The target is a GCN5-related N-acetyltransferase from Alphaproteobacteria.

Target sequence: MTVDRIEIELADARSPDLINLVTALDDFLNRVCGVERNHGSPIDRLAHDDTQMFIARIAGQAVGCAGLQVFEDGTGEVKRMYVVTEVRTTGIGSRLLARVVEAALTAKLSVLRLETTEFLPDAQRLYRANGFVPCPAYGPYVANPINLYFERWLMR

Starting minibinder sequence: DEKIEAAKKWLEWVKEQGYPEFEFEFDEDDPDVLEKFSMKLSKYLDKEEEKEAKGEKKPEPGKLSAKQIRQQSRNFASHAFAGYQ

Co-folded model of the target and the binder:
């Protein structure tokens, strides 16, 4: 699969392509891990006013997504970073992350943060290559032996 | 292999949060081992959440409740199953 024609665009959170990329995992997790009572549906969380979703396409085919959640304190979080397996070595993840960073800069956020894990070394390399550095657990996250947290300060 | 090692660390962390009775034997040749781990943990947490809701058990000071453990375990599973980065 060639990557000559990758397009990254702001997505309507209710678009069928975005729903397909996201909800299959959430349905599986509900079956296997139980339902999170304190959270709305996956679609409602994606459609929240504080969240912008971006979708990556190759020749019109949706192949990945990433989101920016903006908080009232002027900080942001990268959410729902995903690229389908078939194109993971094509730089699409970097393109999606760059678009999220651009949106965060446009929104004048002070810092952009994310959560990942020790067992996703390709993700860690992606974030480090894009100016993210390790940070402590933030917001609702609780320190544990598996999760890793990264941040990129966006202010001068 | 790295995912199974991470799940073993997760098991020990759950025990350290005050749930030492939860056990799971990791069969590393089973392609469904992580799904089975997550399902067994979820069923265990159903019972612990019920005890905590009835007041029959309280989380230790400074430790997470069964409900909080479920929330964190869902994040772990999201990374392990879908590879969300």
């Amino acid at each position: 699969m060639t990557v000559d024609r990758i397009e990254i665009e702001l997505a309507d959170a209710r678009s069928p392509d975005l729903i397909n990329l996201v909800t299959a995992l959430d349905d599986f997790l509900n079956r296997v891990c139980g339902v999170e009572r304190n959270h709305g549906s996956p679609i409602d969380r994606l459609a929240h006013d504080d969240t912008q979703m971006f979708i990556a396409r190759i020749a019109g085919q949706a192949v990945g997504c990433a989101g920016l959640q903006v908080f009232e304190d002027g900080t942001g979080e990268v959410k729902r970073m995903y690229v389908v397996t078939e194109v993971r070595t094509t730089g699409i993840g970097s393109r999606l992350l760059a678009r999220v960073v651009e949106a965060a800069l446009t929104a004048k956020l002070s810092v952009l943060r994310l959560e990942t894990t020790e067992f996703l070394p390709d993700a860690q390399r992606l974030y480090r290559a894009n100016g993210f550095v390790p940070c402590p657990a933030y917001g609702p996250y609780v320190a544990n032996p598996i999760n890793l947290y990264f941040e990129r300060w966006l202010m001068r | 292999d790295e995912k199974i090692e991470a799940a073993k660390k997760w098991l020990e962390w759950v025990k350290e949060q005050g749930y030492p009775e939860f056990e799971f034997e990791f069969d590393e040749d089973d392609p469904d081992v992580l799904e089975k781990f997550s399902m067994k943990l979820s069923k265990y947490l159903d019972k612990e959440e019920e005890k905590e809701a009835k007041g029959e058990k309280k989380p230790e000071p400074g430790k997470l409740s069964a409900k909080q453990i479920r929330q964190q375990s869902r994040n772990f599973a999201s990374h392990a199953f879908a590879g969300y980065q």

All structures and binding outcomes here are predictions about the interface, with no experiment behind them.

If we introduce Q71L and S73L into the binder's third helix, we see much tighter predicted binding. S73 has no stable partner, whereas L73 rests against target C33. Position 71 only grazes target E36 either way, and binder Q72, between the edits, now reaches target V142 and N144. The new hydrophobic contact at 73 is a plausible cause, though the edits come as a pair. Both are carried forward.

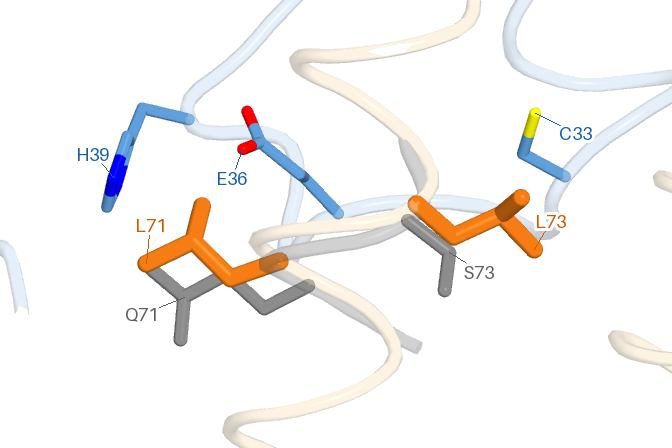
Q71L and S73L beside target C33, E36 and H39, with old side chains in gray, new ones in orange and target residues in blue. In every panel, a dashed line is a polar contact in that particular model; the text goes by what most predictions agree on, which may be fewer bonds.

By the model's reckoning, the M39R and A82V mutant binds about as well as the best design so far. In helix 2, arginine leans on target V32 just as methionine does. In helix 3, valine extends the alanine's contact with target L25 to F28 and L29. The extra hydrophobic contact brings no net benefit in this pairing, and neither edit is kept.

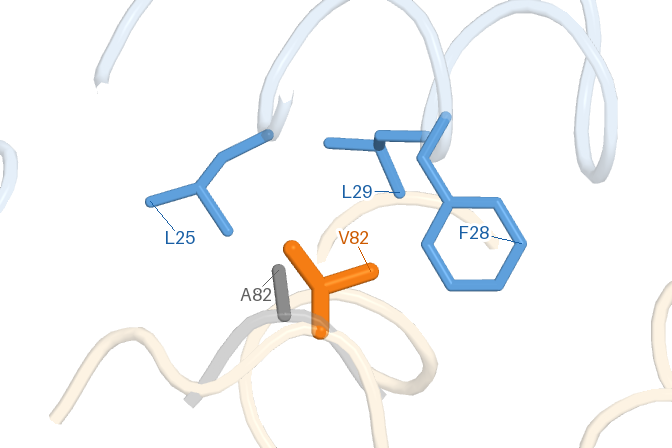
A82V with target L25, F28 and L29.

With R70K and G83K, predicted engagement of the target wanes sharply. R70, in helix 3, hydrogen-bonds to the backbone of target C33, while the shorter lysine finds no lasting partner. Binder L73 also leaves C33. In the binder's tail, K83 gains contacts with target Y82 and R88, so the loosened hold around C33 is the more obvious suspect.

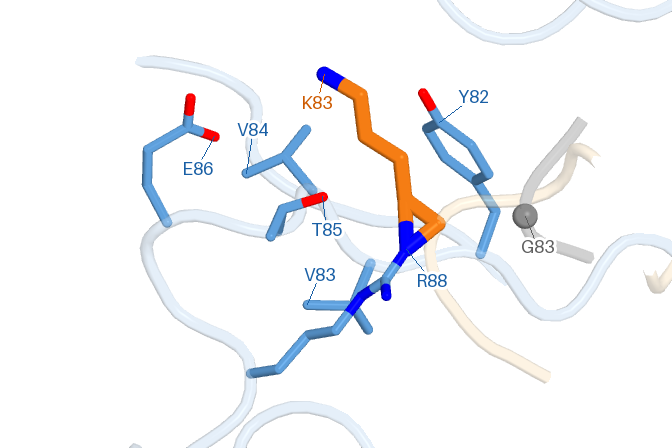
G83K with target Y82 through E86, and R88.

As a result of F76V and Y84I, much of the predicted affinity is lost. V76, in helix 3, still meets target F119 and I146, but offers less surface than a phenyl ring. In the tail, Y84 lies against target L25, R80 and Y82 and hydrogen-bonds to R80, while isoleucine moves to target M81 and A123. Losing either aromatic ring could account for the drop.

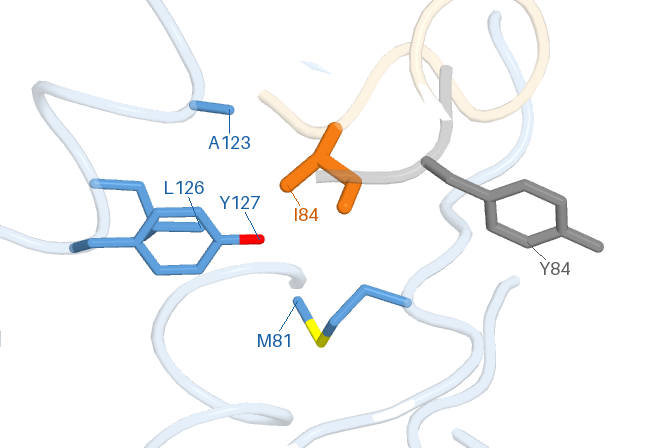
Y84I with target M81, A123, L126 and Y127, the old binder overlaid on the new pose.

Under Q85N, modelled binding is essentially unaffected. The binder's terminal residue keeps its backbone hydrogen bond with target M81 and still bonds to target Y127, although binder Q72 loses its contacts. An attachment made partly through the backbone probably tolerates a shorter amide. The design retains Q85.

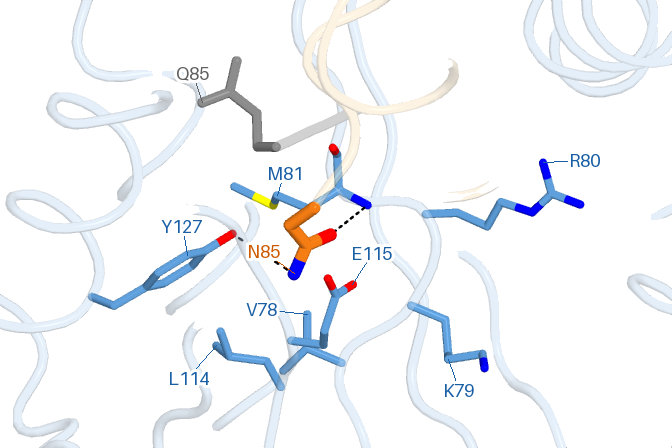
Q85N with target R80, M81, E115 and Y127.

Introduced into helix 1, E2A is an improvement for predicted binding. Neither side chain does more than brush target F119. Nearby, binder A6 gains a contact with target I146, while binder Q85 loses its packing against target M81. Removing a negative charge in the region of target E118 might help, but the contacts do not really explain the gain. E2A is carried forward.

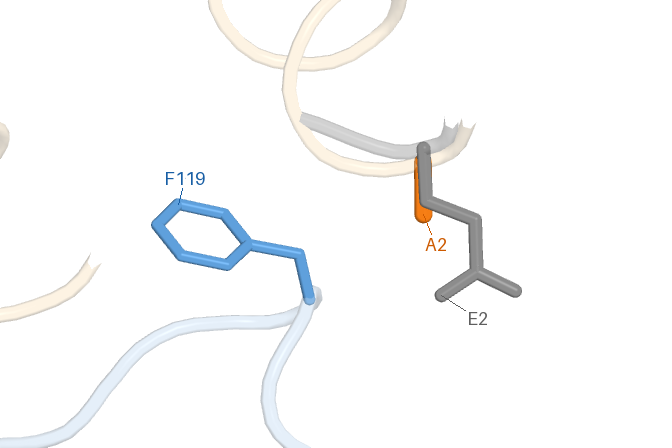
E2A beside target F119.

If we introduce W10F, L71H and G83A, we see looser predicted binding. W10, in helix 1, spans target N144 and I146, and the smaller phenylalanine reaches only I146. Binder A6 and K9 also lose contacts along that target loop. H71 adds a hydrogen bond to target E36, and A83 hardly meets the target. The thinner coverage of the loop suggests W10F, without isolating it.

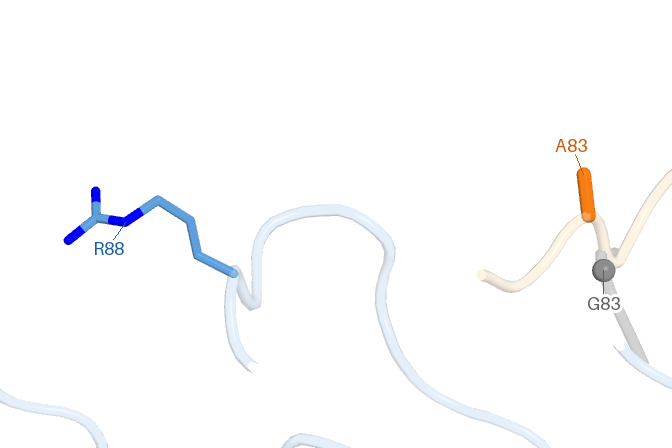
G83A near target R88.

The model rates the A6Y and A82S mutant a far weaker binder than the best design so far. It cannot place the binder reliably, so only the old contacts are informative. A6 sits against target E118, F119 and I146, where a tyrosine may not fit, and serine at 82 would put a hydroxyl beside the hydrophobic target L25.

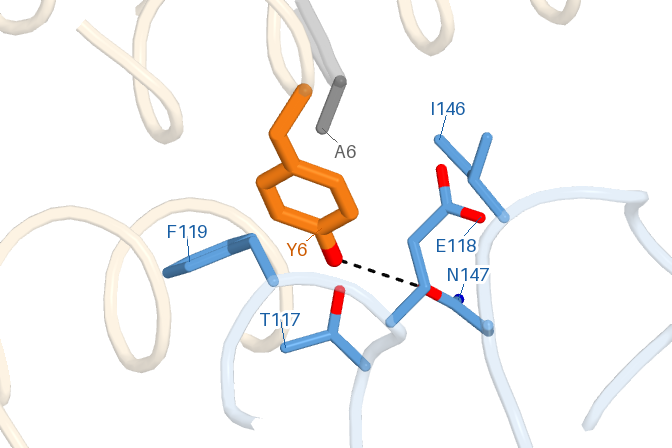
A6Y with target T117, E118, F119, I146 and N147.

With W10R, S42W and A82M, computed engagement falls steeply, and again no trustworthy bound arrangement emerges. The edits remove the ring that covers target N144 and I146, put a bulky ring where serine bonds to the backbone of target C33, and lengthen the side chain facing target L25. Any of these could contribute.

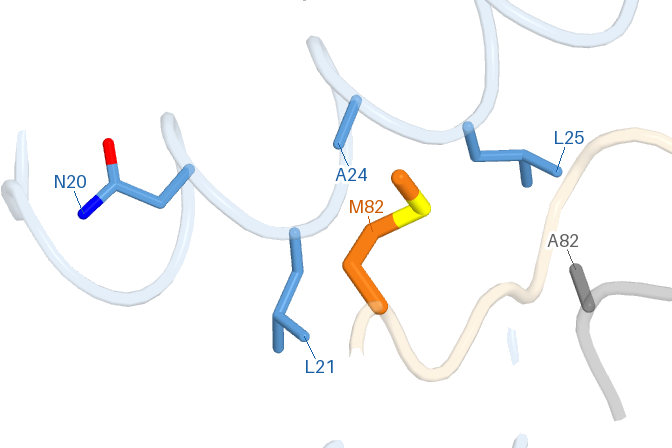
A82M with target N20, L21, A24 and L25, the mutant overlaid on the earlier design's pose.

As a result of S38F and F81L, predicted affinity drops a long way. In helix 2, S38 only skims target V32 and C33, whereas phenylalanine presses on V32. In helix 3, leucine preserves the contact with target F28. Elsewhere, binder W10 and Q72 lose their packing against target N144, and binder R74 comes near the like-charged target R45. Added bulk at 38 may be nudging the whole binder out of position.

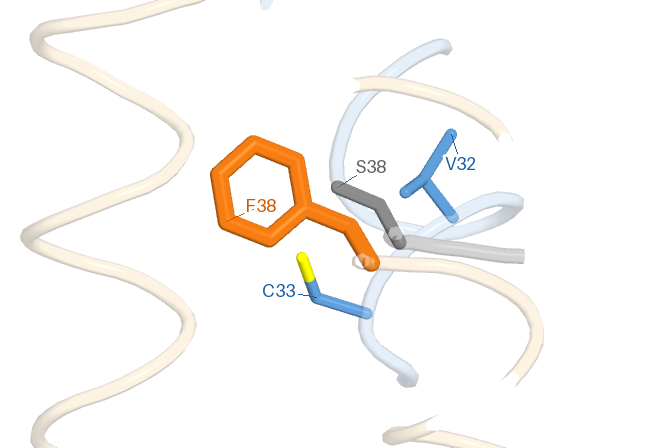
S38F beside target V32 and C33.

Under W13F, M39K and A82G, predicted binding is about the same. F13, in helix 1, covers target N144 and P145 as the tryptophan does, so a smaller ring seems sufficient there. K39 stays against target V32 but loses a backbone hydrogen bond, and G82 nearly lets go of target L25. None of these edits is kept.

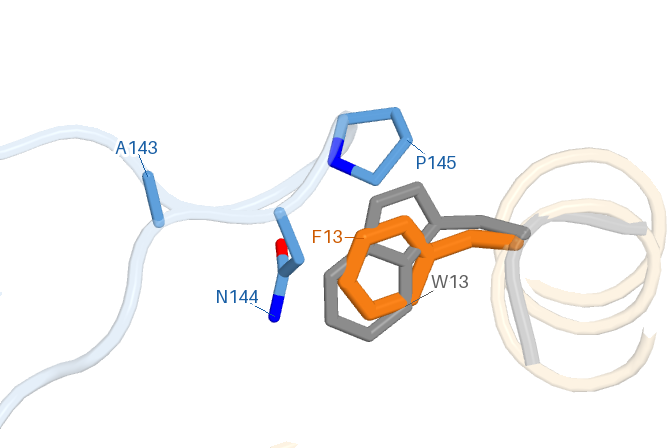
W13F with target A143, N144 and P145.

Introduced together, L64A, L71H and F81L are neutral for modelled binding. A64, in a binder loop, still touches target V142, and L81 still meets target F28. H71 hydrogen-bonds to target E36 and reaches target Y141. The edits are not kept, but their tolerance here suggests that L71H and F81L were not the main causes of the earlier losses.

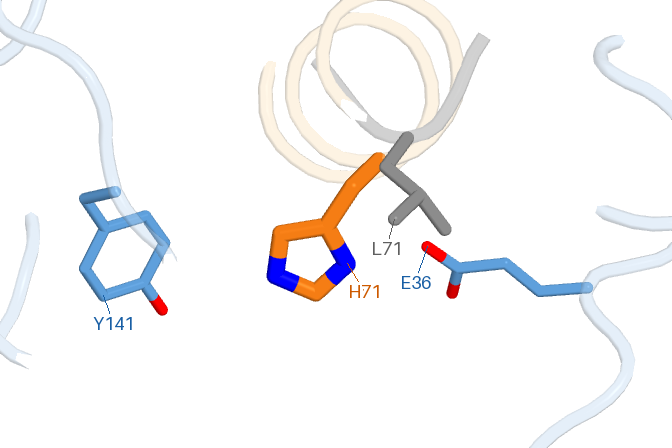
L71H with target E36 and Y141.

If we introduce S42Q alone, we see much looser predicted binding. This helix 2 serine sits against target C33 and hydrogen-bonds to its backbone. Glutamine touches target V32 and C33 but loses the bond, and binder L71 and Q72 lose packing as well. The site appears to need a short polar group that can approach the backbone closely.

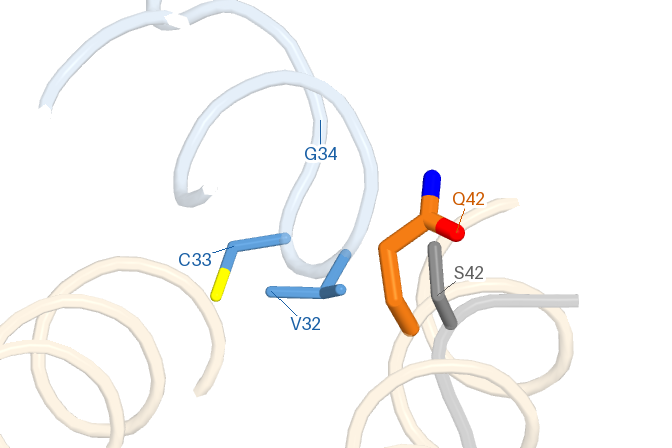
S42Q with target V32, C33 and G34.

By the model's reckoning, the H79T mutant is a much weaker binder than the best design so far. H79, in helix 3, nestles among target E115, T116, T117, F119 and L120, with a hydrogen bond to E115. Threonine retains T117, F119 and L120 but loses E115 and T116. It is probably too short both to fill the site and to reach the carboxylate.

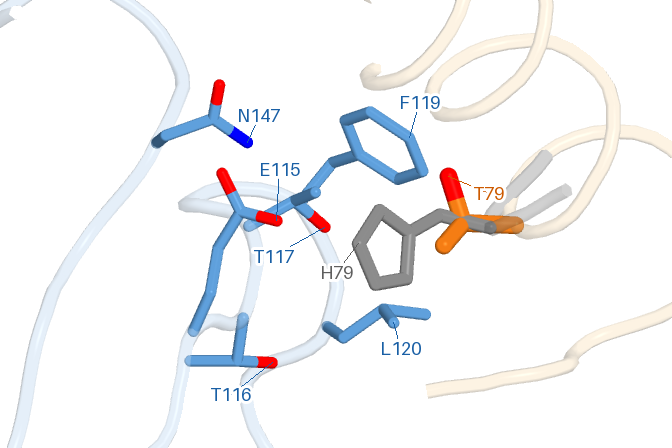
H79T with target E115, T116, T117, F119 and L120.

With M39E, L71K and Q72L, predicted engagement weakens greatly. Binder Q72 hydrogen-bonds to target N144 and the backbone of target V142, which a leucine side chain cannot do. E39 stays against target V32 without the backbone bond, and K71 only grazes target E36. Losing the amide at 72 is the clearest chemical cost, although the other edits may contribute.

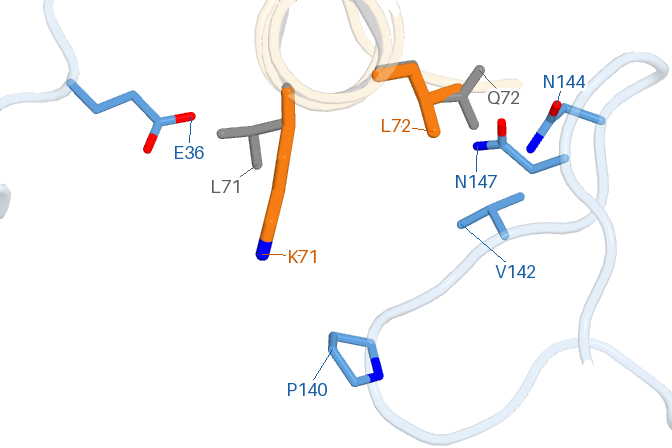
Q72L and L71K with target E36, P140, V142, N144 and N147.

As a result of M39T, L71K and F81L, predicted affinity is gained. T39 largely withdraws from target V32, L81 keeps the contact with target F28, and K71 lies against target E36. Lysine should suit that acidic neighbour, but no salt bridge appears, and the contacts leave the source of the gain unclear. All three edits are carried forward. Since L71K is in both mutants, the preceding loss more likely comes from Q72L or M39E.

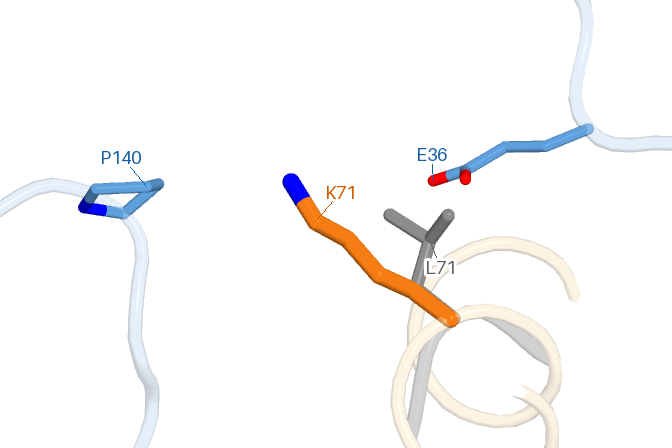
L71K with target E36 and P140.

Under A80L, modelled binding is far worse. Both side chains contact target F119 from helix 3, but with leucine, binder W10 loses target N144 and binder Q72 loses its bond to target V142. Alanine presumably lets the helix sit close, while a larger residue levers the binder off the neighbouring target loop.

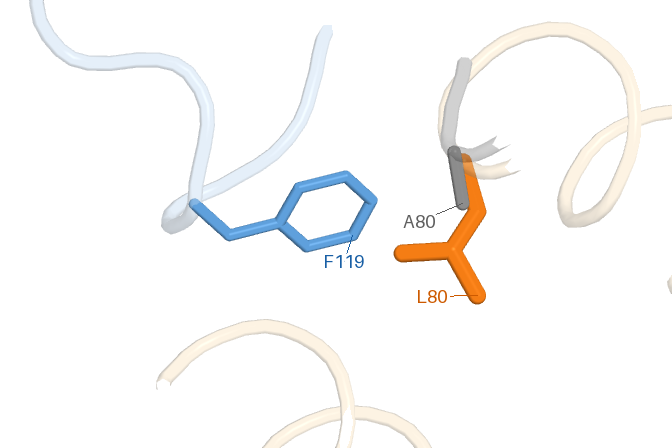
A80L beside target F119.

Introduced into this binder, E35Y and N75Y are a setback for predicted binding. In helix 2, Y35 gains a contact with target F28 but gives up the salt bridge to target R31. In helix 3, Y75 meets target Y141 but loses the hydrogen bond to target E115. Each trades a specific polar interaction for aromatic contact, and together the trades do not seem to pay.

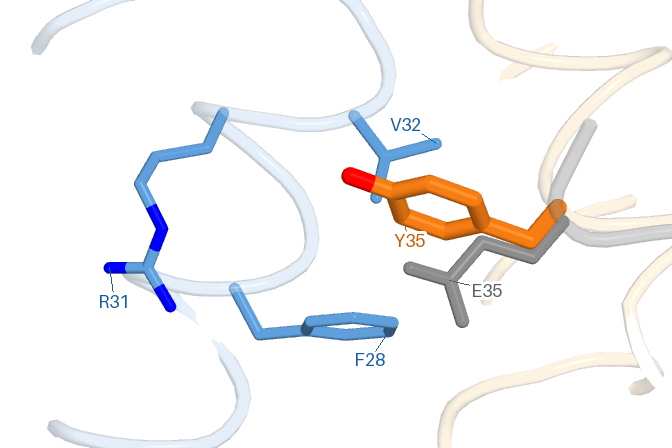
E35Y with target F28, R31 and V32.

The best design overall carries E2A, M39T, Q71K, S73L and F81L relative to the start. It is predicted to bind far better than the starting design, and its interface is modelled with confidence.

Final sequence: DAKIEAAKKWLEWVKEQGYPEFEFEFDEDDPDVLEKFSTKLSKYLDKEEEKEAKGEKKPEPGKLSAKQIRKQLRNFASHALAGYQ

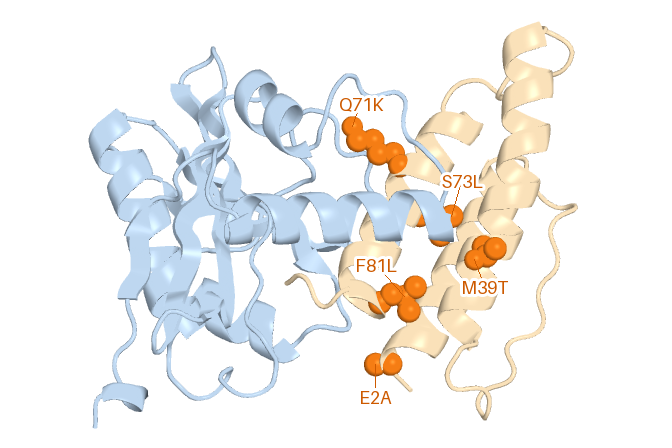
The final complex, with the target in pale blue, the binder in pale orange and side chains that differ from the start as orange spheres.

For this target, the predictions favor a binder that holds several patches at once, chiefly through helix 3. Around target C33 and E36, they favor a small hydrogen-bonding serine at binder position 42 and, on evidence from combined edits, arginine at 70 and leucine at 73. Binder R74, never varied, forms salt bridges with target D26 and E36. Against target E115 to L120, single edits support histidine at 79 and a small alanine at 80. Alanine is also preferred to glutamate at binder position 2, at the edge of this patch.

Along target V142 to I146, combined edits suggest keeping the binder's W10 and F76 rings and the amide of Q72. They likewise point to binder Y84 against target L25, R80 and Y82, and to binder E35 and N75 as polar partners for target R31 and E115. Binder positions 13, 39, 64, 71, 81, 82 and 85 each accept at least one alternative. The predictions argue against removing well-placed side-chain hydrogen bonds to target C33, E115 and probably N144, and against adding bulk where the binder already sits close, at 42 and 80 and probably at 6 and 38.